# Nanobody substitutions against ApaG

The target was the Co2+/Mg2+ efflux protein ApaG from an unclassified Roseateles.

Target sequence: MANPQLKCSVLVQVLPEHTDAQQGVHAFSYQITIENIGDITAQVIGRHWHITDAQGTEQTVDGLALVGHQPLLAPGEKFQYSSWAQIATPQGSMHGRLLCVTEAAEVFYTEVPEFMLADSGALH

Starting nanobody, numbered sequentially along the chain: EVQLVESGGGLVQTGDSLRLSCAASGSSFRIFLMAWFRQAPGKQRELVARVDIQGKIKYADFAKVRFTISRDTAKQTVYLQMSSLRPEDTAVYYCAVFTYRGDYWGQGTQVTVSS

A model of the two together, with the target as the first chain:
């Protein structure tokens, strides 16, 4: 029995030149690295994000592809991409999951654990 | 709702140039990435070129030498200058816009390169 497993890691940066606090716009980029640590080839089909700002306002994002790509990852292969988020407060969080399918046509989800949307330099 | 209007496609001869344009309208969200993709008959859609909000550009390998992406931020318009066109460049070319709330795709413009 094949064991599909993808590992996600996330790096976040604030985009101060695209942040306007008076308009309630706080922009971040996040870079996700997806590695196939399982034993079967899998393809990432889409993503589902939950985004929460510091006031508790929630947003969801559902979509096919990762910035237009649906990477096909053999065991040990990686795919890295960057995308962007915007929230109404200077800090917030994201979590979600990736919709995936194996080369044997078995559907599975890869969880992306919660990560912070924050300027790490603003923390002491 | 974001609307995308591509233009500039057509029938050309091998070796010709074309300039595609795509105007985005109606976005209440910042556009973080604008891109061109293409899809030839019977093939999967593939990236041609993209430019992000910081001005960083990426090209597919086949496009690096012959194609140039650019944008006009004031008009919210992205361009693809294609030169030295070959029959294998025949495809529907799609504009794509990526925001933090969603991805938006144009209807496509046909480019046909005859030998």
């Amino acid at each position: 029995m094949a064991n599909p497993q993808l590992k996600c890691s996330v790096l976040v940066q604030v985009l101060p030149e695209h942040t306007d606090a008076q308009q309630g716009v706080h922009a971040f980029s996040y870079q996700i690295t997806i590695e196939n640590i399982g034993d079967i080839t899998a393809q990432v089909i889409g993503r589902h994000w939950h985004i929460t700002d510091a006031q508790g306002t929630e947003q969801t994002v559902d979509g096919l592809a990762l910035v237009g790509h649906q990477p096909l990852l053999a065991p040990g292969e990686k795919f890295q991409y960057s995308s962007w988020a915007q929230i109404a407060t200077p800090q917030g969080s994201m979590h979600g999951r990736l919709l995936c399918v194996t080369e044997a046509a078995e559907v599975f989800y890869t969880e992306v654990p919660e990560f912070m949307l924050a300027d790490s330099g603003a923390l002491h | 709702e974001v609307q995308l209007v591509e233009s500039g496609g057509g029938l050309v001869q091998t070796g010709d140039s074309l300039r595609l344009s795509c105007a985005a309208s109606g976005s209440s969200f910042r556009i973080f990435l604008m891109a061109w993709f293409r899809q030839a008959p019977g093939k999967q859609r593939e990236l041609v070129a993209r430019v992000d909000i910081q001005g960083k550009i990426k090209y597919a390998d086949f496009a690096k030498v012959r194609f140039t992406i650019s944008r006009d931020t004031a008009k919210q318009t992205v361009y693809l200058q294609m030169s030295s066109l070959r029959p294998e460049d025949t495809a529907v070319y799609y504009c794509a816009v990526f925001t933090y709330r969603g991805d938006y795709w144009g209807q496509g413009t046909q480019v046909t390169v005859s030998s």

All structures and outcomes were computed, and none was measured by experiment.

## F98I

Binder F98, in CDR3, lay against V67 and G68 in a target loop. I'd call F98I a heavy loser for predicted binding, compared with the starting design, which remained the incumbent. The variant could not be placed reliably on the target. Glycine leaves the backbone exposed, and a flat ring probably covered that surface better than branched isoleucine could.

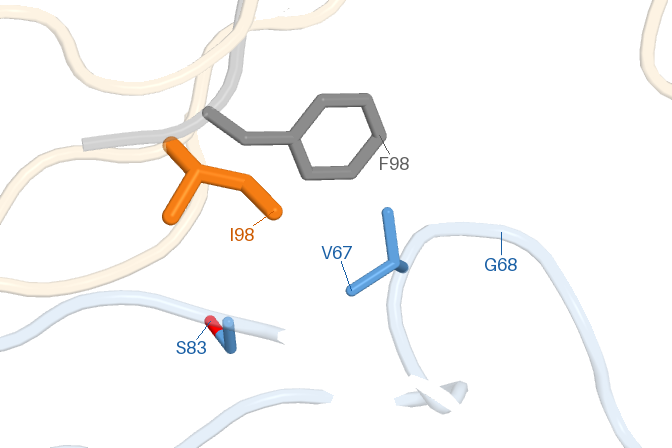
F98I beside target V67, G68 and S83, with the old side chain gray, the new one orange and target residues blue. Dashes in these pictures mark polar contacts in a single prediction; some don't hold up in repeat predictions, and the text doesn't count them.

## R101Q+D103E

In CDR3, R101 grazed target Q59 and V61, while D103 formed a salt bridge with target R47. This variant was predicted to bind far less tightly than the incumbent and was dropped. No dependable binding arrangement emerged. Glutamine removed a positive charge and glutamate lengthened the salt-bridging side chain, so either could have been responsible.

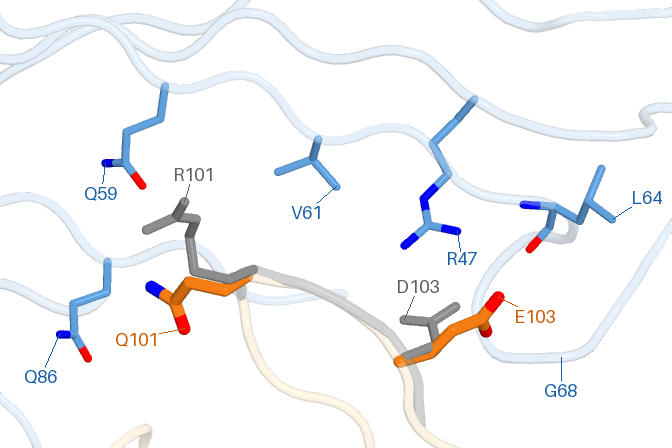
R101Q+D103E laid onto the earlier pose, with target R47, Q59 and V61.

## I53Y

I53, in CDR2, rested against H18 in a target loop. With I53Y, the nanobody was expected to be a much poorer binder than the incumbent, which stayed. Its position on the target became uncertain. The large tyrosine ring may not have fitted the space occupied by isoleucine.

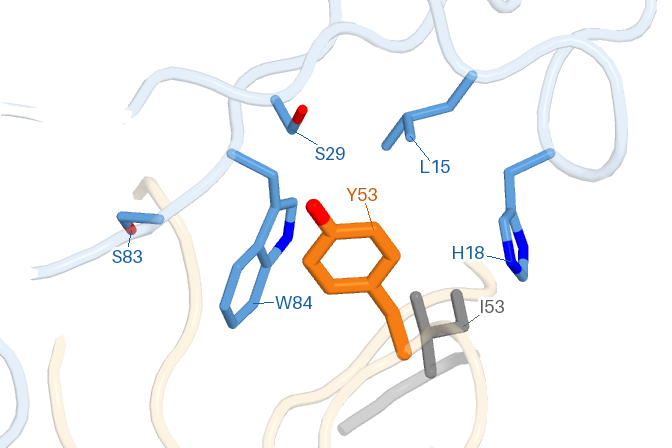
I53Y near target L15, H18 and W84.

## F32A+Y100N

F32 in CDR1 contacted target A27 and W84, and Y100 in CDR3 contacted target A85 and Q86, all strand residues. The pair lost badly in predicted binding and was discarded. The model gave no trustworthy complex. Removing both rings probably stripped away much of the surface covering these strands, though their separate costs were unresolved.

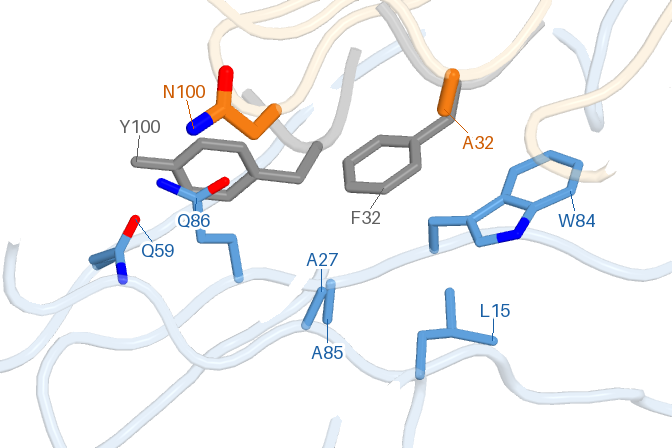
F32A+Y100N laid onto the earlier pose, with target A27, W84, A85 and Q86.

## I53A

This substitution shortened the binder side chain next to target H18. Computed binding was far weaker than the incumbent's, so isoleucine stayed. The variant had no well-defined placement. Since both a larger and a smaller residue had fared badly, the position seemed to need a particular size and shape.

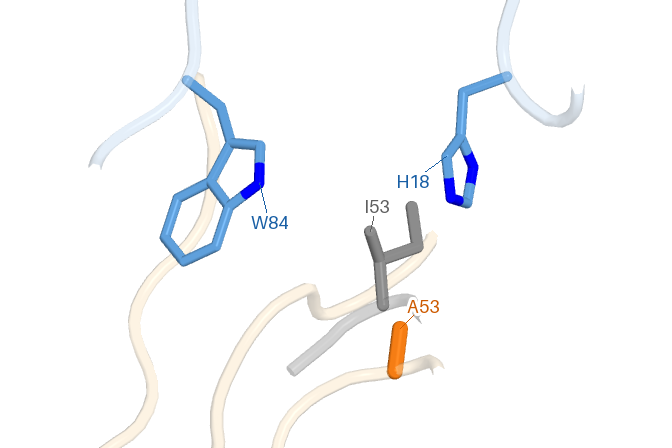
I53A with target H18 and W84.

## G55D

G55, in CDR2, had no consistent contact with the target. G55D made the nanobody a better predicted binder and became the incumbent. The aspartate had no consistent contact either, so the contacts did not explain the gain. It may have restricted the loop's flexibility or favorably changed its charge.

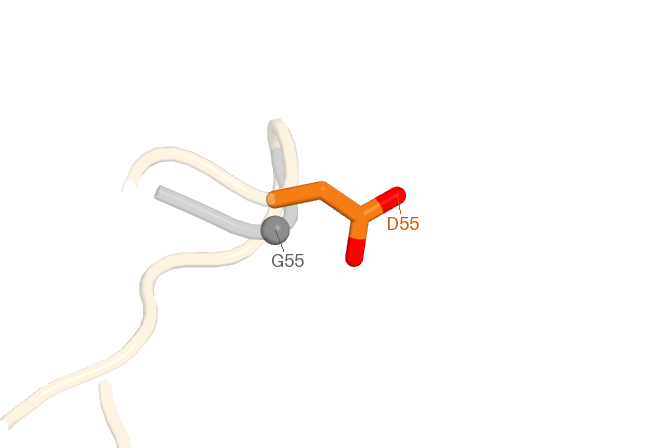
G55D, with no target residue close enough to be drawn.

## D52E+I53L

In CDR2, D52 sat against target W84 and I53 against target H18. I'd count this pair a loser for predicted binding, and the G55D incumbent stood. The nanobody shifted on the target: E52 had no stable partner, and L53 met target S82 and S83. Binder F32 picked up target H18, and binder Y100 picked up target W84. These seemingly conservative changes in length and branching may have disturbed a close fit for which the new contacts could not compensate.

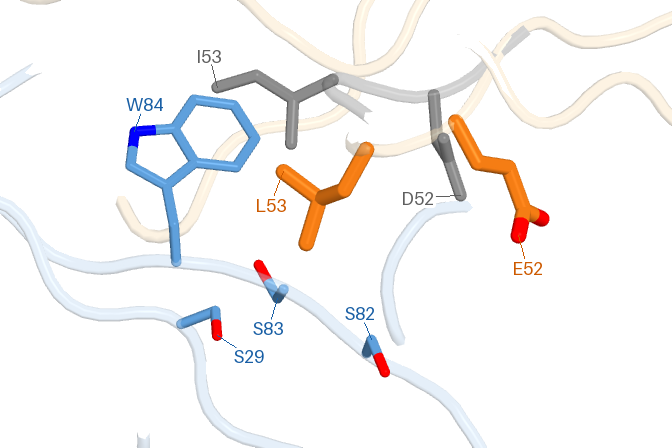
D52E+I53L with the old binder laid onto the new pose, beside target S82, S83 and W84.

## L33G+D52F

L33 in CDR1 touched target V67 and W84, and D52 also touched that tryptophan. The variant was modelled as binding far less tightly than the incumbent and was not kept. No reliable complex was found. Glycine could have left a gap or loosened CDR1, while phenylalanine could have crowded target W84.

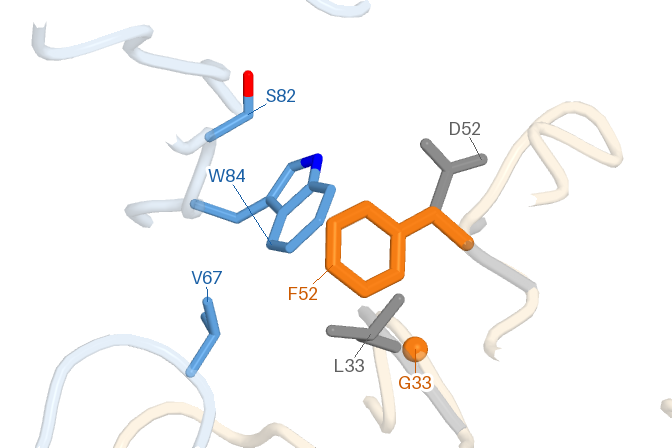
L33G+D52F laid onto the earlier pose, with target V67, S82 and W84.

## Q54E

Q54, in CDR2, only brushed target L15. Q54E was predicted to improve on the incumbent and was carried forward alongside G55D. Glutamate kept the same marginal contact, so no new interaction accounted for the result. As with G55D, the gain came with added negative charge in CDR2, which suggested an indirect electrostatic or conformational effect.

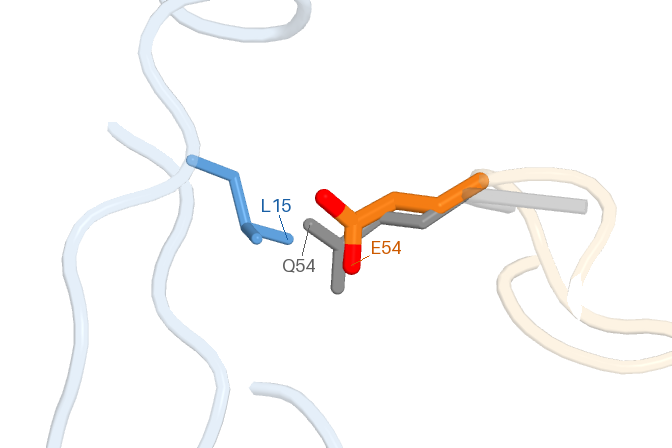
Q54E beside target L15.

## F98I in the Q54E+G55D background

Binder F98 still covered target V67 and G68 in the new incumbent. I'd rate F98I a large loss for predicted binding here too, and it was rejected. Again the nanobody could not be positioned with confidence. The CDR2 gains apparently did not relieve the need for the ring.

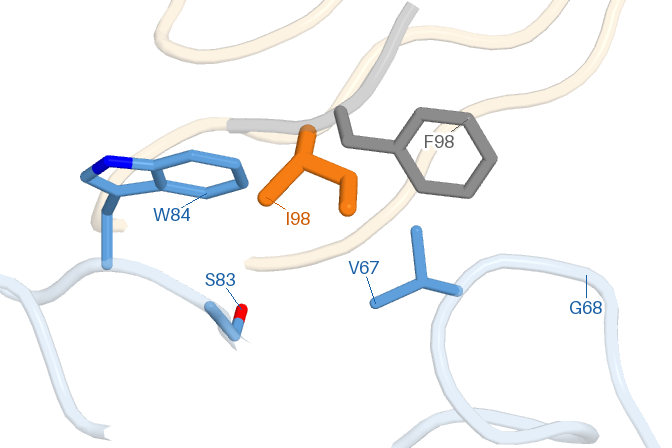
F98I with target V67, G68, S83 and W84.

## R30Q

R30, in CDR1, leaned on target H18 and hydrogen-bonded to its backbone. The R30Q variant was predicted to bind about as tightly as the incumbent, which was retained. Glutamine lost these interactions and made only a glancing contact with target Q86. The arginine's hydrogen bond probably contributed little net benefit, as is common when water can supply an equivalent partner.

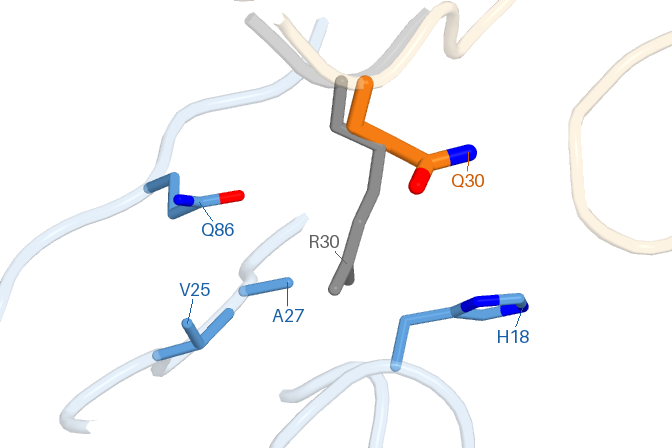
R30Q near target H18, V25, A27 and Q86.

## L33E+E54D

Binder L33 contacted target V67 and W84, while binder E54 skimmed target L15. Together, the substitutions gave a better predicted binder, which became the incumbent with G55D still in place. E33 kept the contact with target W84 but lost target V67. D54 hydrogen-bonded to target H18, although it also sat close to the like-charged target E17. The shorter acid may have been better placed to bond with the histidine, and glutamate's methylene groups could still lie against the tryptophan. Neither substitution was tested alone, so the gain belonged to the pair.

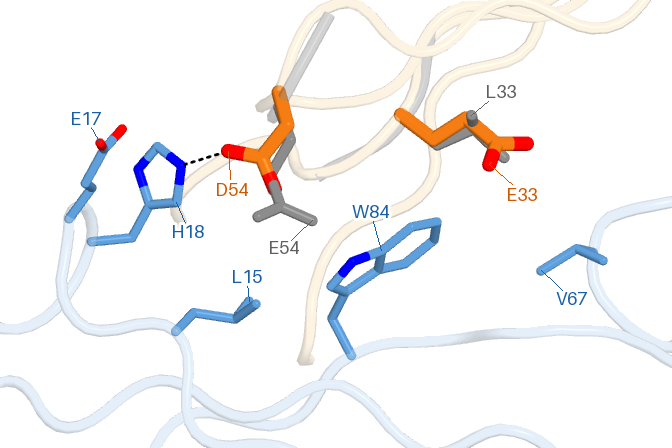
L33E+E54D with target L15, E17, H18, V67 and W84.

## Y100L

Binder Y100 lay across target A85 and Q86. Y100L was a clear loser, with far weaker predicted binding, and tyrosine stayed. Leucine nevertheless kept those contacts and added target W84, while binder R30 gained a hydrogen bond to target H18. The contacts alone did not explain the loss. A broad ring may have fitted the strand or supported CDR3 better, which would also agree with the F32A+Y100N result.

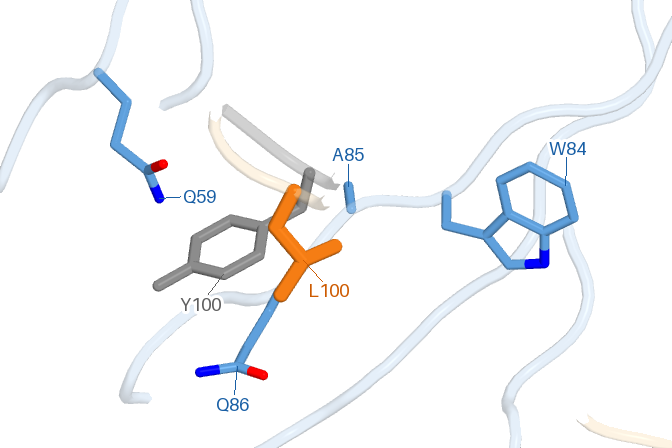
Y100L with target Q59, W84, A85 and Q86.

## D54G

Binder D54 hydrogen-bonded to target H18 near the negative charge of target E17. The glycine variant was computed to bind far less tightly than the incumbent and was set aside. G54 had no lasting target contact, and the nanobody moved: binder I53 gained target L15 and W84, Y100 gained target W84, and F32 lost target A27. Any relief from repulsion was apparently outweighed by the lost hydrogen bond or a looser loop. Glutamine and glutamate had been tolerated without that bond, so glycine's flexibility may have mattered considerably.

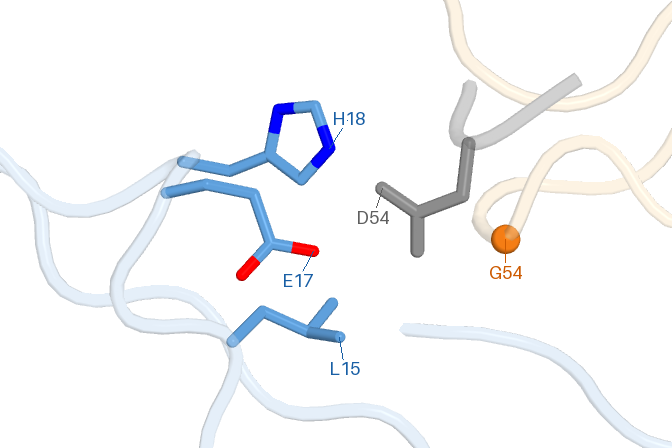
D54G beside target L15, E17 and H18.

## F98S

The ring of binder F98 continued to cover target V67 and G68. With serine there, the nanobody was expected to be a far poorer binder, and the incumbent held. No convincing placement was obtained. A small polar side chain probably left this patch uncovered, consistent with the need for a broad hydrophobic face suggested by F98I.

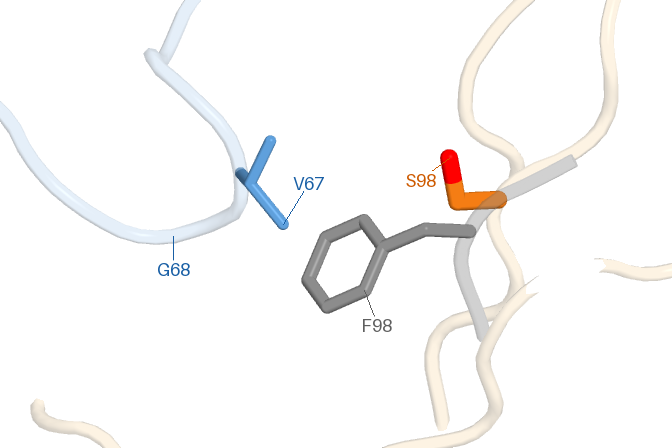
F98S beside target V67 and G68.

## I53H+D103W

Binder I53 touched target H18, and binder D103 paired with the positive charge of target R47. I'd call this combination a major loser for predicted binding, and it went no further. The model could not settle on a complex. Histidine put a polar ring at a position already sensitive to shape, and tryptophan replaced the salt-bridging acid with a bulky neutral group. Either might have sufficed.

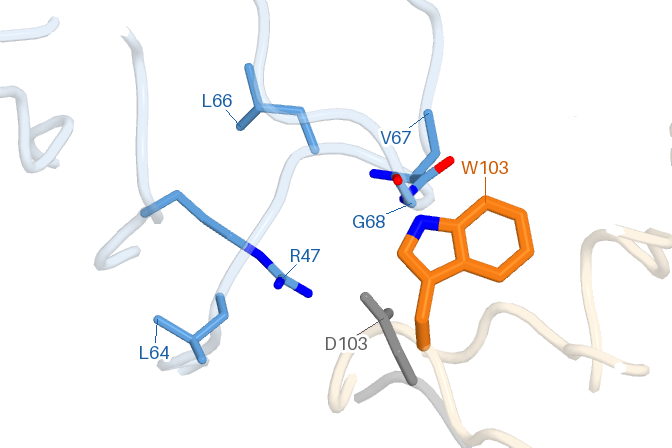
D103W laid onto the earlier pose, with target R47, L64, V67 and G68.

## F98L+Y100D

These CDR3 aromatics covered target V67 and G68, and target A85 and Q86, respectively. The variant's predicted binding fell far below the incumbent's, so both rings were kept. Its placement was unreliable. The shares of the loss could not be separated, but the result agreed with the earlier single substitutions at both positions.

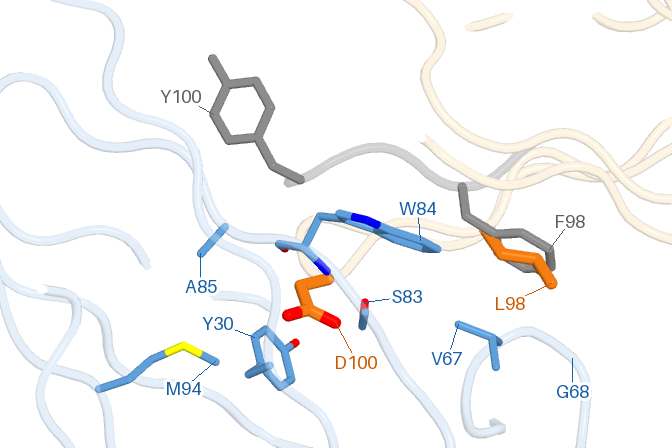
F98L+Y100D laid onto the earlier pose, with target V67, G68, W84 and A85.

## R101S

In this incumbent, binder R101 hydrogen-bonded to target Q59. R101S left a much poorer predicted binder and was not adopted. Serine made no persistent target contact and was probably too short to reach the glutamine. R101Q+D103E had also fared badly, so arginine's reach, its charge or both may have been needed.

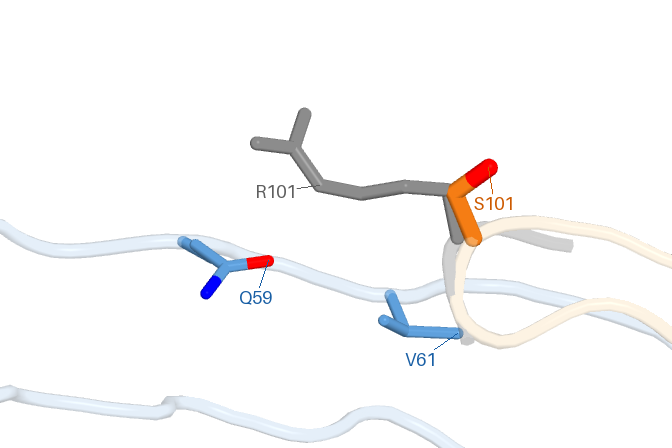
R101S with target Q59 and V61.

## Final design

The best design carried L33E+Q54D+G55D, with position 54 having passed through glutamate. It was predicted to bind far better than the starting nanobody, and its interface was modelled with confidence.

Final sequence: EVQLVESGGGLVQTGDSLRLSCAASGSSFRIFEMAWFRQAPGKQRELVARVDIDDKIKYADFAKVRFTISRDTAKQTVYLQMSSLRPEDTAVYYCAVFTYRGDYWGQGTQVTVSS

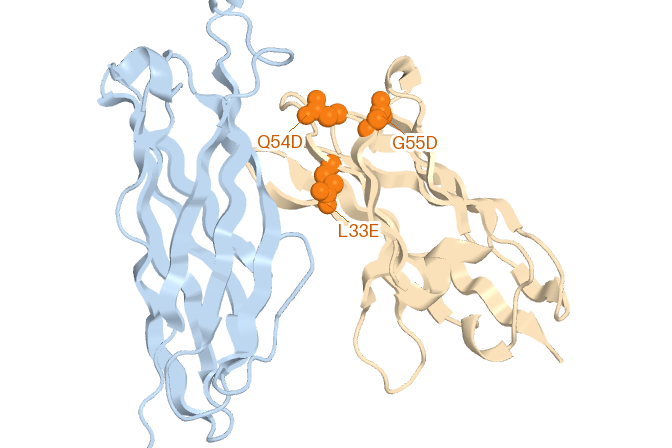
The whole final complex, with the target pale blue, the binder pale orange and the side chains that differ from the start as orange spheres.

## What the predictions favored against ApaG

The predictions favored aromatic CDR3 side chains: binder F98 over target V67 and G68, and binder Y100 along target A85 and Q86. Aliphatic replacements were costly at both. Binder F32 covered target A27 and W84, though it was never changed alone. Framework F37 and W105 also met target G68, and framework L47 met target H69, but these were untested.

At the polar contacts, the predictions favored a long, positive R101 reaching target Q59. Binder D103, opposite target R47, looked worth keeping, although it was only replaced together with another residue.

Around target H18 and W84, the preferred arrangement kept binder I53 within an acidic CDR2, with D54 bonding to the histidine and D55 acting without direct contact. Binder E33 and D52 both lay against the tryptophan, but the evidence for each came only from paired substitutions. Binder R30 could become glutamine with little predicted effect.

The changes to avoid, by these predictions, were removing the CDR3 rings, resizing I53, shortening R101 and placing glycine at 54. Extra contacts alone were a poor guide, since several variants gained new ones and were still predicted to bind less tightly.